Design review of a minibinder against a Poribacteria T9SS type A sorting domain-containing protein

Target sequence, possibly one domain of the full protein: MEIEPKGKKHVKLGEIKKNQLLQNFPNPFNPETWIPFQLAETADVTIRIHTANGLLVRTLSLGTMAAGVYSTQSQAAYWDGCNDKGESVSSGVYFYTIDTGDFSATRKMLIRK

Starting binder, 82 residues: DEEEEEDEEDEFDRVLRRLLRILRRRLRRAEEEGGEEGKEEEEKLRTGIRILEALREHGEVEQSKDDFTYFLPGFARLAADQ

The two are predicted to dock like this:
């Protein structure tokens, strides 16, 4: 085992057990939030954000990421509250979905301006 | 100040209940129409309902890639077609 800690992409022995999408923070938020997640294996990660009615708002293409926990502000996905054109979106409920190819999960979040 | 503010859980619940009502109505219609097209539509609608129920009760849902593909486009069509 073991090994080490050096700039690791956030894998600790015995801690990473599964892929998981985690609650964004802050929530509610204005105007920005961070979206934490865990990867059980290296994967190409995309997070998509939709309105409550299902309209795509923003796609966050994170690229290939190693197995690990991405839970701090420096590691988690970042959303500035803007759509793909850079326009601030309105208050309300949004869904965010992670897609790693073999794993997908959805959670809800609330913008309160 | 403030506020009580809206309760965030109340807002989530109202939105999710509305979406569930829409999908359940479509499911009844698909069941009444039947046929091969109806069966495919039924399966996708049941998946979407399961996803929304989980989001409403647990705040999250894990889904297969096929579930993801139907869930989101289905909502976009509902939003656009009214």
């Amino acid at each position: 085992m073991e090994i080490e800690p050096k700039g690791k992409k956030h894998v600790k022995l015995g801690e990473i057990k599964k892929n998981q999408l985690l609650q964004n923070f802050p929530n509610p938020f204005n105007p920005e939030t961070w979206i934490p997640f865990q990867l059980a294996e290296t994967a190409d990660v995309t997070i998509r954000i939709h309105t409550a009615n299902g309209l795509l708002v923003r796609t966050l293409s994170l690229g290939t990421m190693a197995a690990g926990v991405y839970s701090t502000q420096s590691q988690a996905a970042y959303w500035d509250g803007c759509n793909d054109k850079g326009e601030s979106v309105s208050s309300g409920v949004y869904f965010y979905t992670i897609d790693t190819g073999d794993f997908s999960a959805t959670r809800k979040m609330l913008i309160r301006k | 100040d403030e506020e009580e503010e809206e309760d965030e859980e109340d807002e989530f619940d109202r939105v999710l209940r509305r979406l569930l009502r829409i999908l359940r109505r479509r499911l009844r219609r698909a069941e009444e129409e039947g046929g091969e097209e109806g069966k495919e539509e039924e399966e996708k609608l049941r998946t979407g309902i399961r996803i929304l129920e989980a989001l409403r009760e647990h705040g999250e849902v894990e889904q297969s890639k096929d579930d993801f593909t139907y869930f989101l486009p289905g909502f976009a069509r509902l939003a656009a077609d009214q």

The site on this sorting domain-containing protein was a face of β-strands and the loops around it. Target V93, F95 and L110 offered nonpolar surface, target S104 to K108 ran along a strand, and target A52, N53 and G54 lay in a loop. The starting binder met this site with three helices, a loop and a short strand that paired with the backbone of target S104 and T106.

All structures and binding outcomes here were predicted by computer, not measured. Each round made substitutions in the parent, the best design up to that point.

1. The first round combined E60Q, Q63I and A79L. Binder E60 had formed a salt bridge with target R107, binder Q63 had hydrogen-bonded to target S104 and T106, and binder A79 had touched target N53. Predicted affinity decreased, and the starting design remained the parent. The variant could not be placed reliably on the target. Losing the charge at position 60 or the polar side chain at 63 may have mattered, but the effects could not be separated.

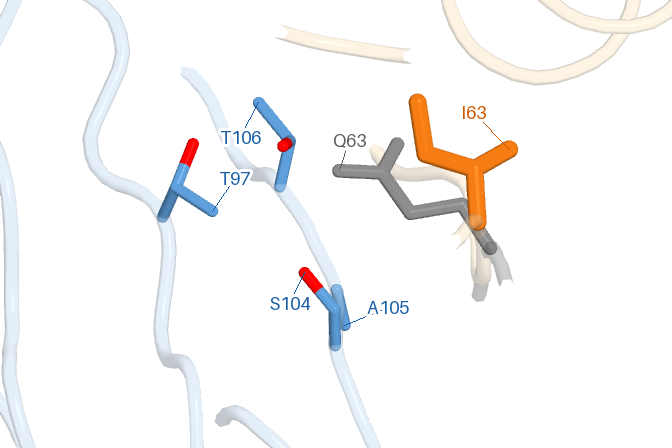
Binder Q63I, with the old side chain in gray, the new one in orange, and target T97, S104, A105 and T106 in blue. Here and below, any dashes link polar atoms that lie close in one sampled model; the discussion ignores those that don't recur across predictions.

2. F12I changed a residue in the binder's first helix that had rested against target V93, K108, M109 and L110. Predicted affinity increased, and I12 was carried forward. Isoleucine kept all of those contacts except M109, while binder Q63 lost its contact with target A105. A compact, branched side chain may have fitted this patch more comfortably than the ring, although the contacts alone did not explain the gain.

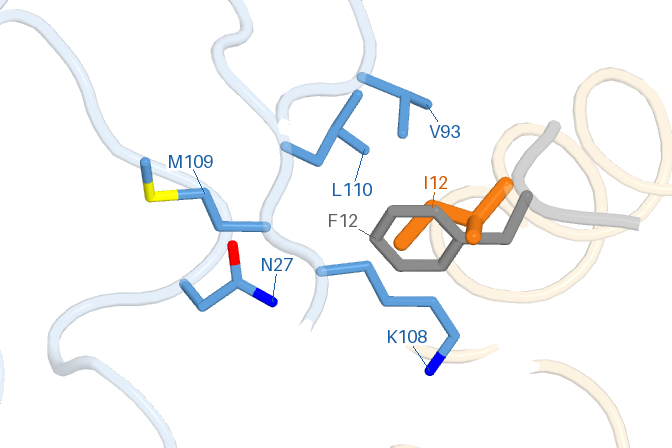
Binder F12I beside target V93, K108, M109 and L110.

3. In the binder's second helix, L52M replaced a leucine that only grazed target F95. Predicted affinity was essentially unchanged, so the parent was kept. Methionine made fuller contact with the F95 ring, but the cost of ordering a more flexible side chain may have offset that packing.

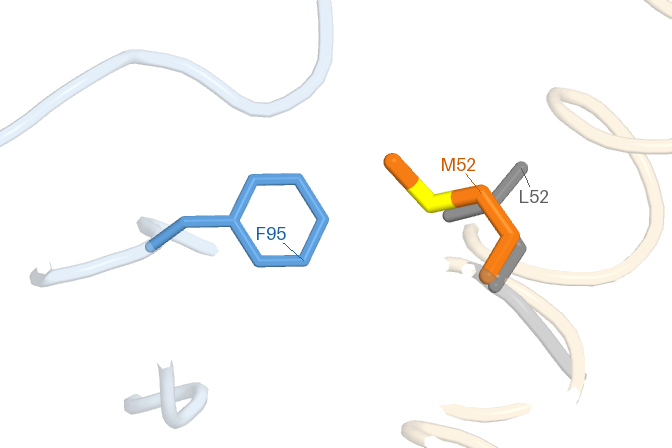
Binder L52M with target F95.

4. E4Q, L55M and K65R came together. In the parent, binder E4 had brushed target P28 and R112, binder L55 had packed against target F95, T106 and R107, and binder K65 had formed a salt bridge with target D99. The result was a decrease in predicted affinity, and none was retained. Q4 had no stable contact, M55 no longer reached R107, and R65 only skimmed D99. Binder E8 also lost its hydrogen bond to target N27. Reduced packing and the missing salt bridge were both plausible causes.

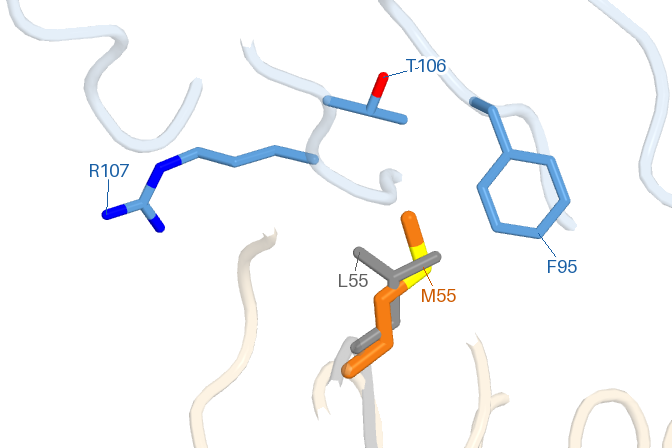
Binder L55M near target F95, T106 and R107.

5. This round joined E11D and V15L in the first helix with L52M. Binder E11 had touched target L110 and paired with the charge of target R112, while binder V15 had sat against target V93 and binder L52 had grazed target F95. Predicted affinity decreased sharply, and the parent stayed. No dependable bound arrangement emerged. Since L52M alone had been neutral, suspicion fell on the shorter reach of aspartate, the greater bulk of leucine, or both.

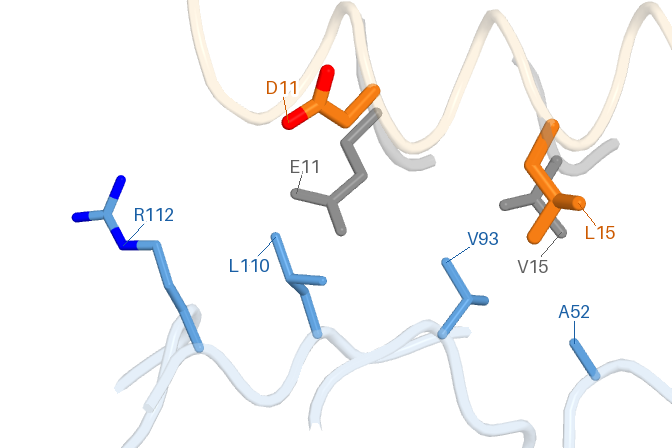
Binder V15L and E11D with target A52, V93, L110 and R112.

6. F68I exchanged a ring in the binder's third helix, which had lain against target T97, for a branched aliphatic side chain. Predicted affinity held about level, and F68 was kept. Isoleucine still touched T97, suggesting that another hydrophobic residue could do much the same job. Elsewhere, binder E8 lost its hydrogen bond to target N27 and binder A79 lost contact with target N53, without an evident net cost.

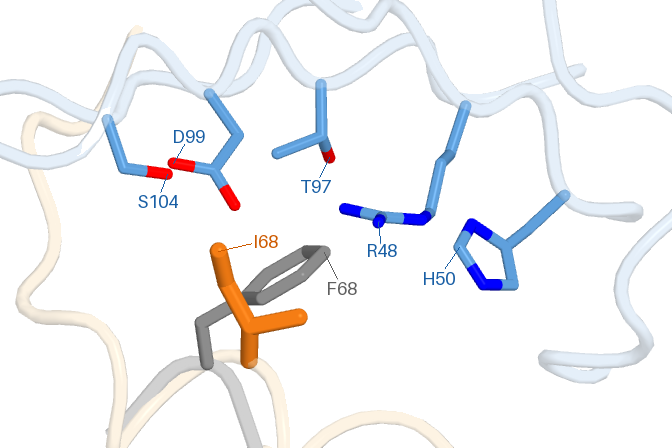
Binder F68I among target R48, H50, T97, D99 and S104.

7. L19A shortened a residue in the binder's first helix that had packed against target F95. Predicted affinity decreased, so leucine stayed. Alanine made no lasting contact with the target. Binder L52 gained contact with F95, but this apparently did not replace the nonpolar cover that L19 had provided.

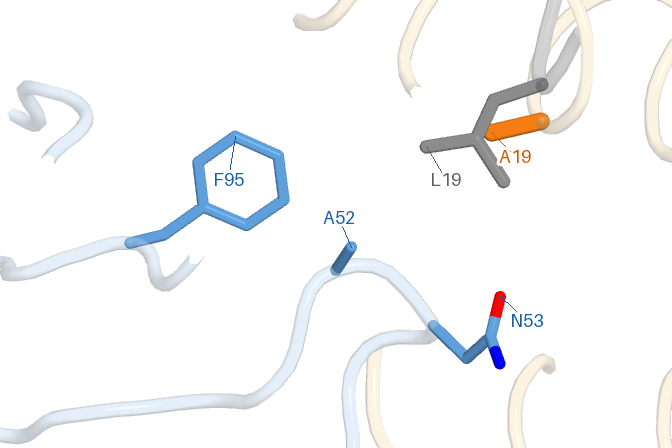
Binder L19A beside target A52, N53 and F95.

8. L55D put an acidic residue in the binder's second helix, where leucine had contacted target F95, T106 and R107. A large decrease in predicted affinity followed, and the substitution was dropped. The bound position was too uncertain to assign contacts. Despite the nearby arginine, this spot probably needed nonpolar packing, since burying a carboxylate beside an aromatic ring strips away water with little compensation.

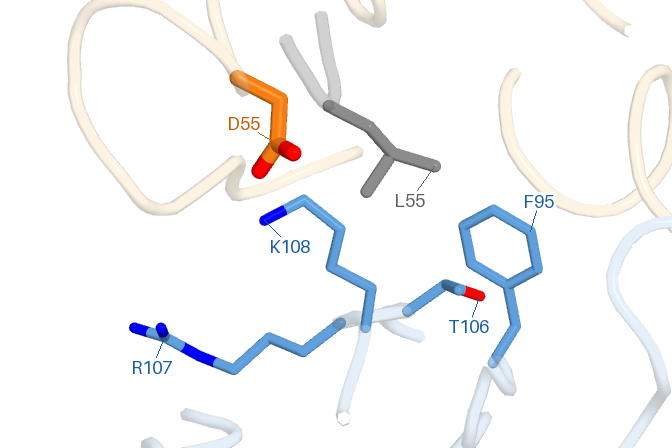
Binder L55D with target F95, T106, R107 and K108.

9. A79F enlarged a residue late in the binder's third helix that had touched target N53. This increased predicted affinity, and the variant became the parent. Phenylalanine contacted the same asparagine, while the hydrogen bond between binder E8 and target N27 was lost. The broad ring may have covered the target loop more fully than a methyl group could.

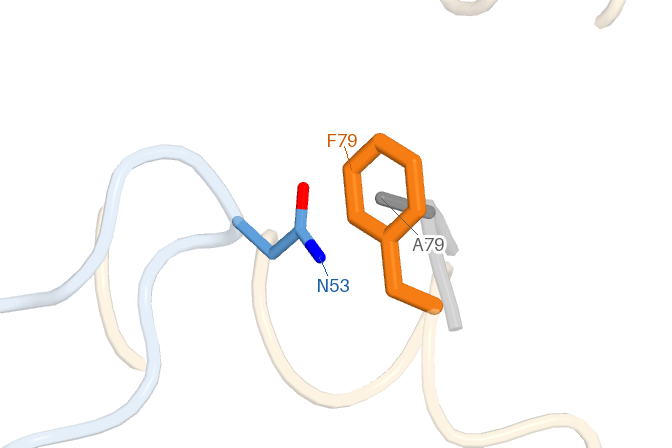
Binder A79F next to target N53.

10. One helical turn earlier, F75L replaced another binder residue lying against target N53. Predicted affinity increased, and L75 joined I12 and F79 in the parent. Leucine touched both N53 and G54 of the target, although binder L16 lost contact with target K108. The smaller side chain may have settled more easily against the loop, particularly with a ring now at binder position 79.

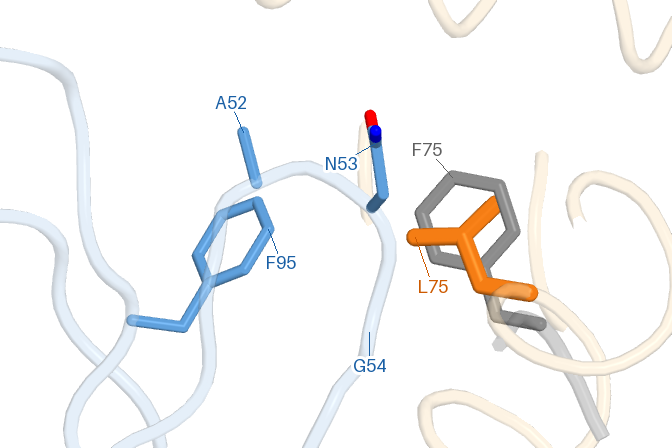
Binder F75L near target A52, N53, G54 and F95.

11. D7E lengthened an acidic residue in the binder's first helix that had made only glancing contact with target R112. Predicted affinity decreased, leaving the parent as it was. E7 found no steady partner, and binder E6 lost a backbone hydrogen bond to R112, though binder L16 regained target K108. Because the charge was conserved, a change in local geometry near the start of the helix seemed the likelier cause.

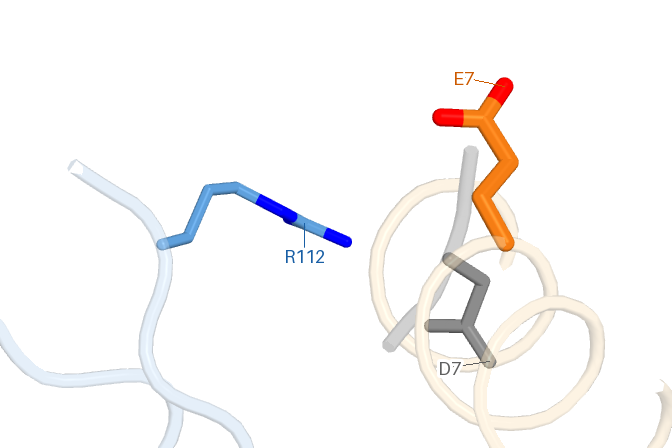
Binder D7E with target R112.

12. E62Q and Q63R in the binder's strand were combined with L72D in its third helix. E62 had touched target F103, Q63 had hydrogen-bonded to target S104 and T106, and L72 had packed against target H50 and F95. Predicted affinity decreased steeply, and the set was discarded. There was no trustworthy complex to inspect. Aspartate beside F95 recalled round 8, but the long arginine could also have disturbed the strand pairing.

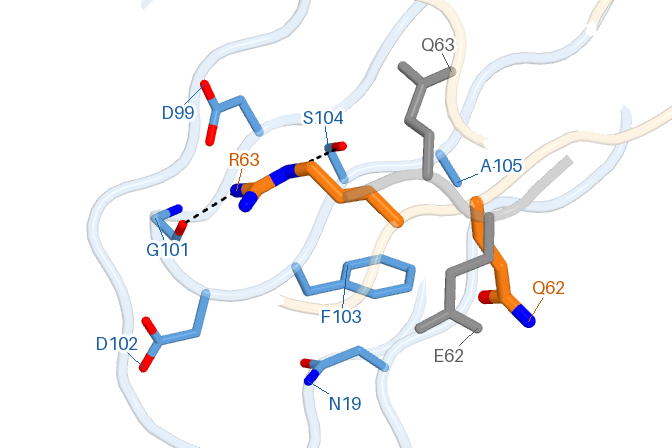
Binder Q63R and E62Q with target residues including D99, F103, S104 and A105.

13. L19K, D67E and F79A were made together. Binder L19 had contacted target F95, binder D67 had lacked a stable partner, and binder F79 had rested on target N53. Predicted affinity decreased greatly, and the parent was retained. K19 left F95 to touch target A52 and hydrogen-bond to N53, E67 remained unengaged, and A79 still touched N53. Binder E6 and A76 lost contacts with target R112 and G54 respectively, while binder L16 regained target K108. Rounds 7 and 9 suggested that removing L19 and F79 both contributed.

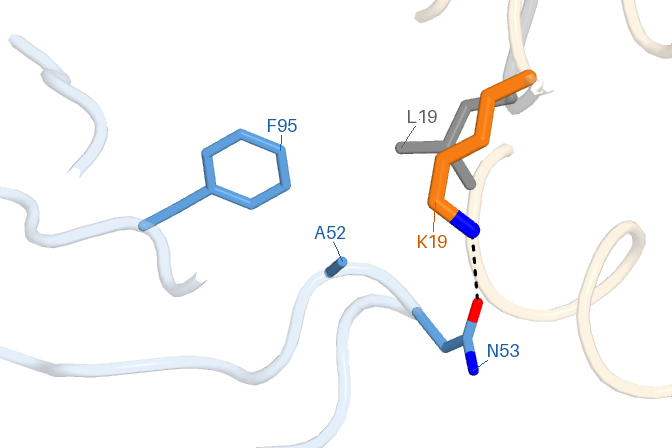
Binder L19K beside target A52, N53 and F95.

14. This round introduced R17E, E60I and Q63H. Binder R17 had made no steady target contact, binder E60 had formed a salt bridge with target R107, and binder Q63 had hydrogen-bonded to target S104 and T106. Predicted affinity increased, and all three were carried forward. E17 stayed out of the interface. I60 gave up the salt bridge but packed against target L21, A105 and R107, while H63 preserved the hydrogen bonds and added contact with A105. Binder L16, F68 and F71 gained contacts with target K108, H50 and F95 respectively, and binder L75 lost target N53 and G54. Broader packing around an intact strand pair was a likely explanation, though no single substitution could be credited.

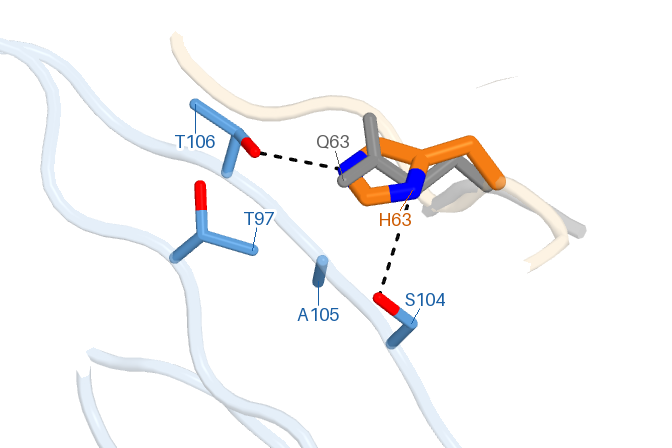
Binder Q63H with target T97, S104, A105 and T106.

15. F68Q placed an amide where the binder's ring had contacted target H50 and T97. The decrease in predicted affinity was large, and F68 stayed. Glutamine touched T97 but not H50, and binder F71 lost contact with target T106. Given that isoleucine had been tolerated in an earlier parent, this position appeared to need hydrophobic character more than aromaticity.

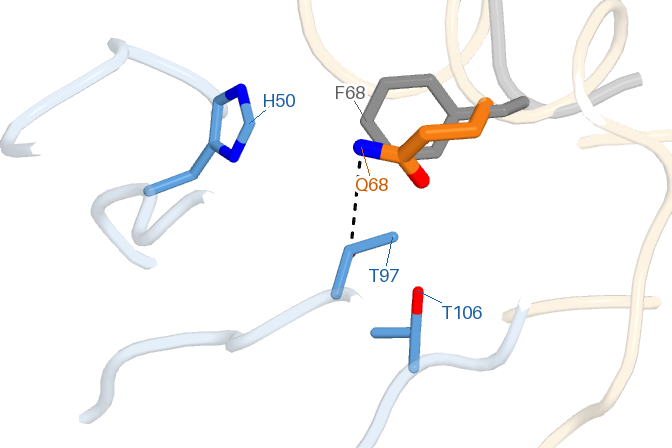
Binder F68Q near target H50, T97 and T106.

16. E3G removed a side chain near the binder's amino terminus that had no regular contact with the target. Predicted affinity stayed about the same, and the parent was unchanged. Glycine made no steady contact either. Helix ends often fray, which may explain why the added flexibility mattered little.

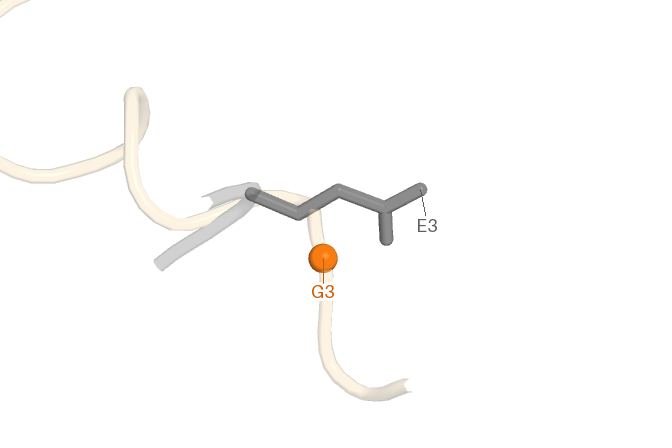
Binder E3G, with no target residue close enough to be drawn.

17. I51M and E62R were tried alongside F68Q. Binder I51 had no stable target contact, binder E62 had lain against target F103, and binder F68 had touched target H50 and T97. Predicted affinity decreased, and none was adopted. M51 remained unengaged, while R62 kept F103 and hydrogen-bonded to target Q20 and the backbone of target N19. Q68 barely reached T97, binder K65 lost its salt bridge to target D99, and binder F71 lost target F95. The decrease was milder than with F68Q alone, so the other substitutions may have compensated in part, perhaps through the arginine's new bonds.

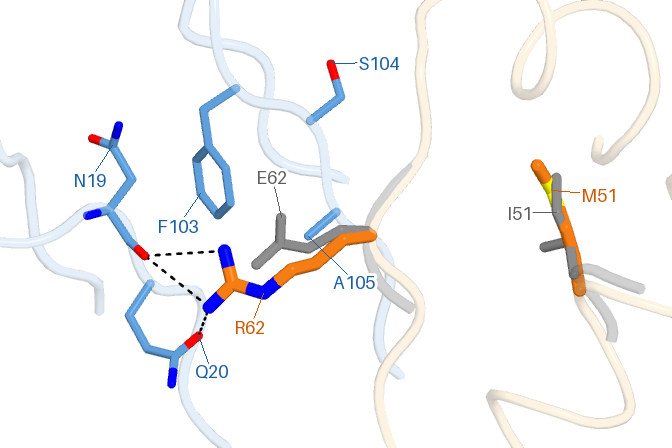
Binder E62R and I51M with target N19, Q20, F103, S104 and A105.

18. The next combination was E4R, L19K and E62R. Binder E4 had no steady partner in this parent, while binder L19 and E62 had packed against target F95 and F103 respectively. Predicted affinity decreased markedly, and the parent stood. R4 grazed target R112, R62 kept F103 and bonded to the backbone of target N19, and K19 again traded F95 for target A52 and N53. Among other shifts, binder F71 lost target F95 and T106. As in round 13, new hydrogen bonds seemed a poor exchange for packing on F95, although L19K was never tested alone.

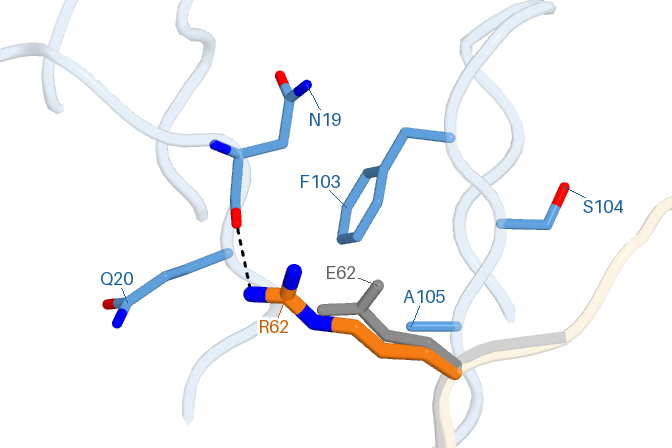
Binder E62R beside target N19, Q20 and F103.

19. F79H substituted a smaller, polar ring for the binder phenylalanine resting on target N53. Predicted affinity decreased sharply, so F79 was retained. Histidine still touched N53 and added a hydrogen bond to it, but binder L19 lost target F95 and binder F71 lost target T106. The new bond probably did not repay the cost of desolvating histidine and loosening the packing elsewhere.

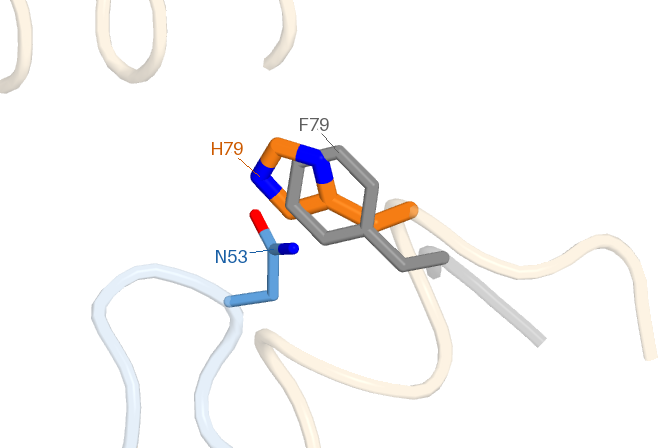
Binder F79H next to target N53.

The best design was the parent established in round 14: DEEEEEDEEDEIDRVLERLLRILRRRLRRAEEEGGEEGKEEEEKLRTGIRILEALREHGIVEHSKDDFTYFLPGLARLFADQ

It carried F12I, R17E, E60I, Q63H, F75L and A79F. Its predicted affinity was far higher than that of the starting design, and its interface was modelled with confidence.

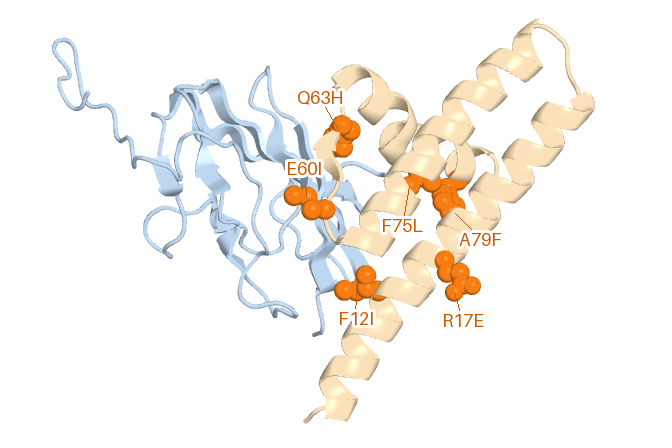
The whole final complex, with the target in pale blue, the binder in pale orange and the side chains that differ from the start as orange spheres.

Overall, the predictions favored hydrophobic cover for target F95, supplied by binder L16, L19, L55, F71 and L72. Binder I12 and V15 extended that surface over target V93, with isoleucine preferred to phenylalanine at position 12. In the third helix, they favored a hydrophobic residue at 68 against target T97, leucine over phenylalanine at 75, and phenylalanine over alanine or histidine at 79 against target N53.

The favored design also paired binder V61 and H63 with the backbone of target T106 and S104, and kept salt bridges from binder E11 to target R112 and from binder K65 to target D99. A nonpolar residue at binder position 60 and a hydrogen-bonding one at 63 did well, though only as part of a combination. The predictions argued against shortening binder L19, lengthening binder D7, placing charges against target F95, or making binder positions 68 and 79 polar, even where a polar replacement gained a hydrogen bond.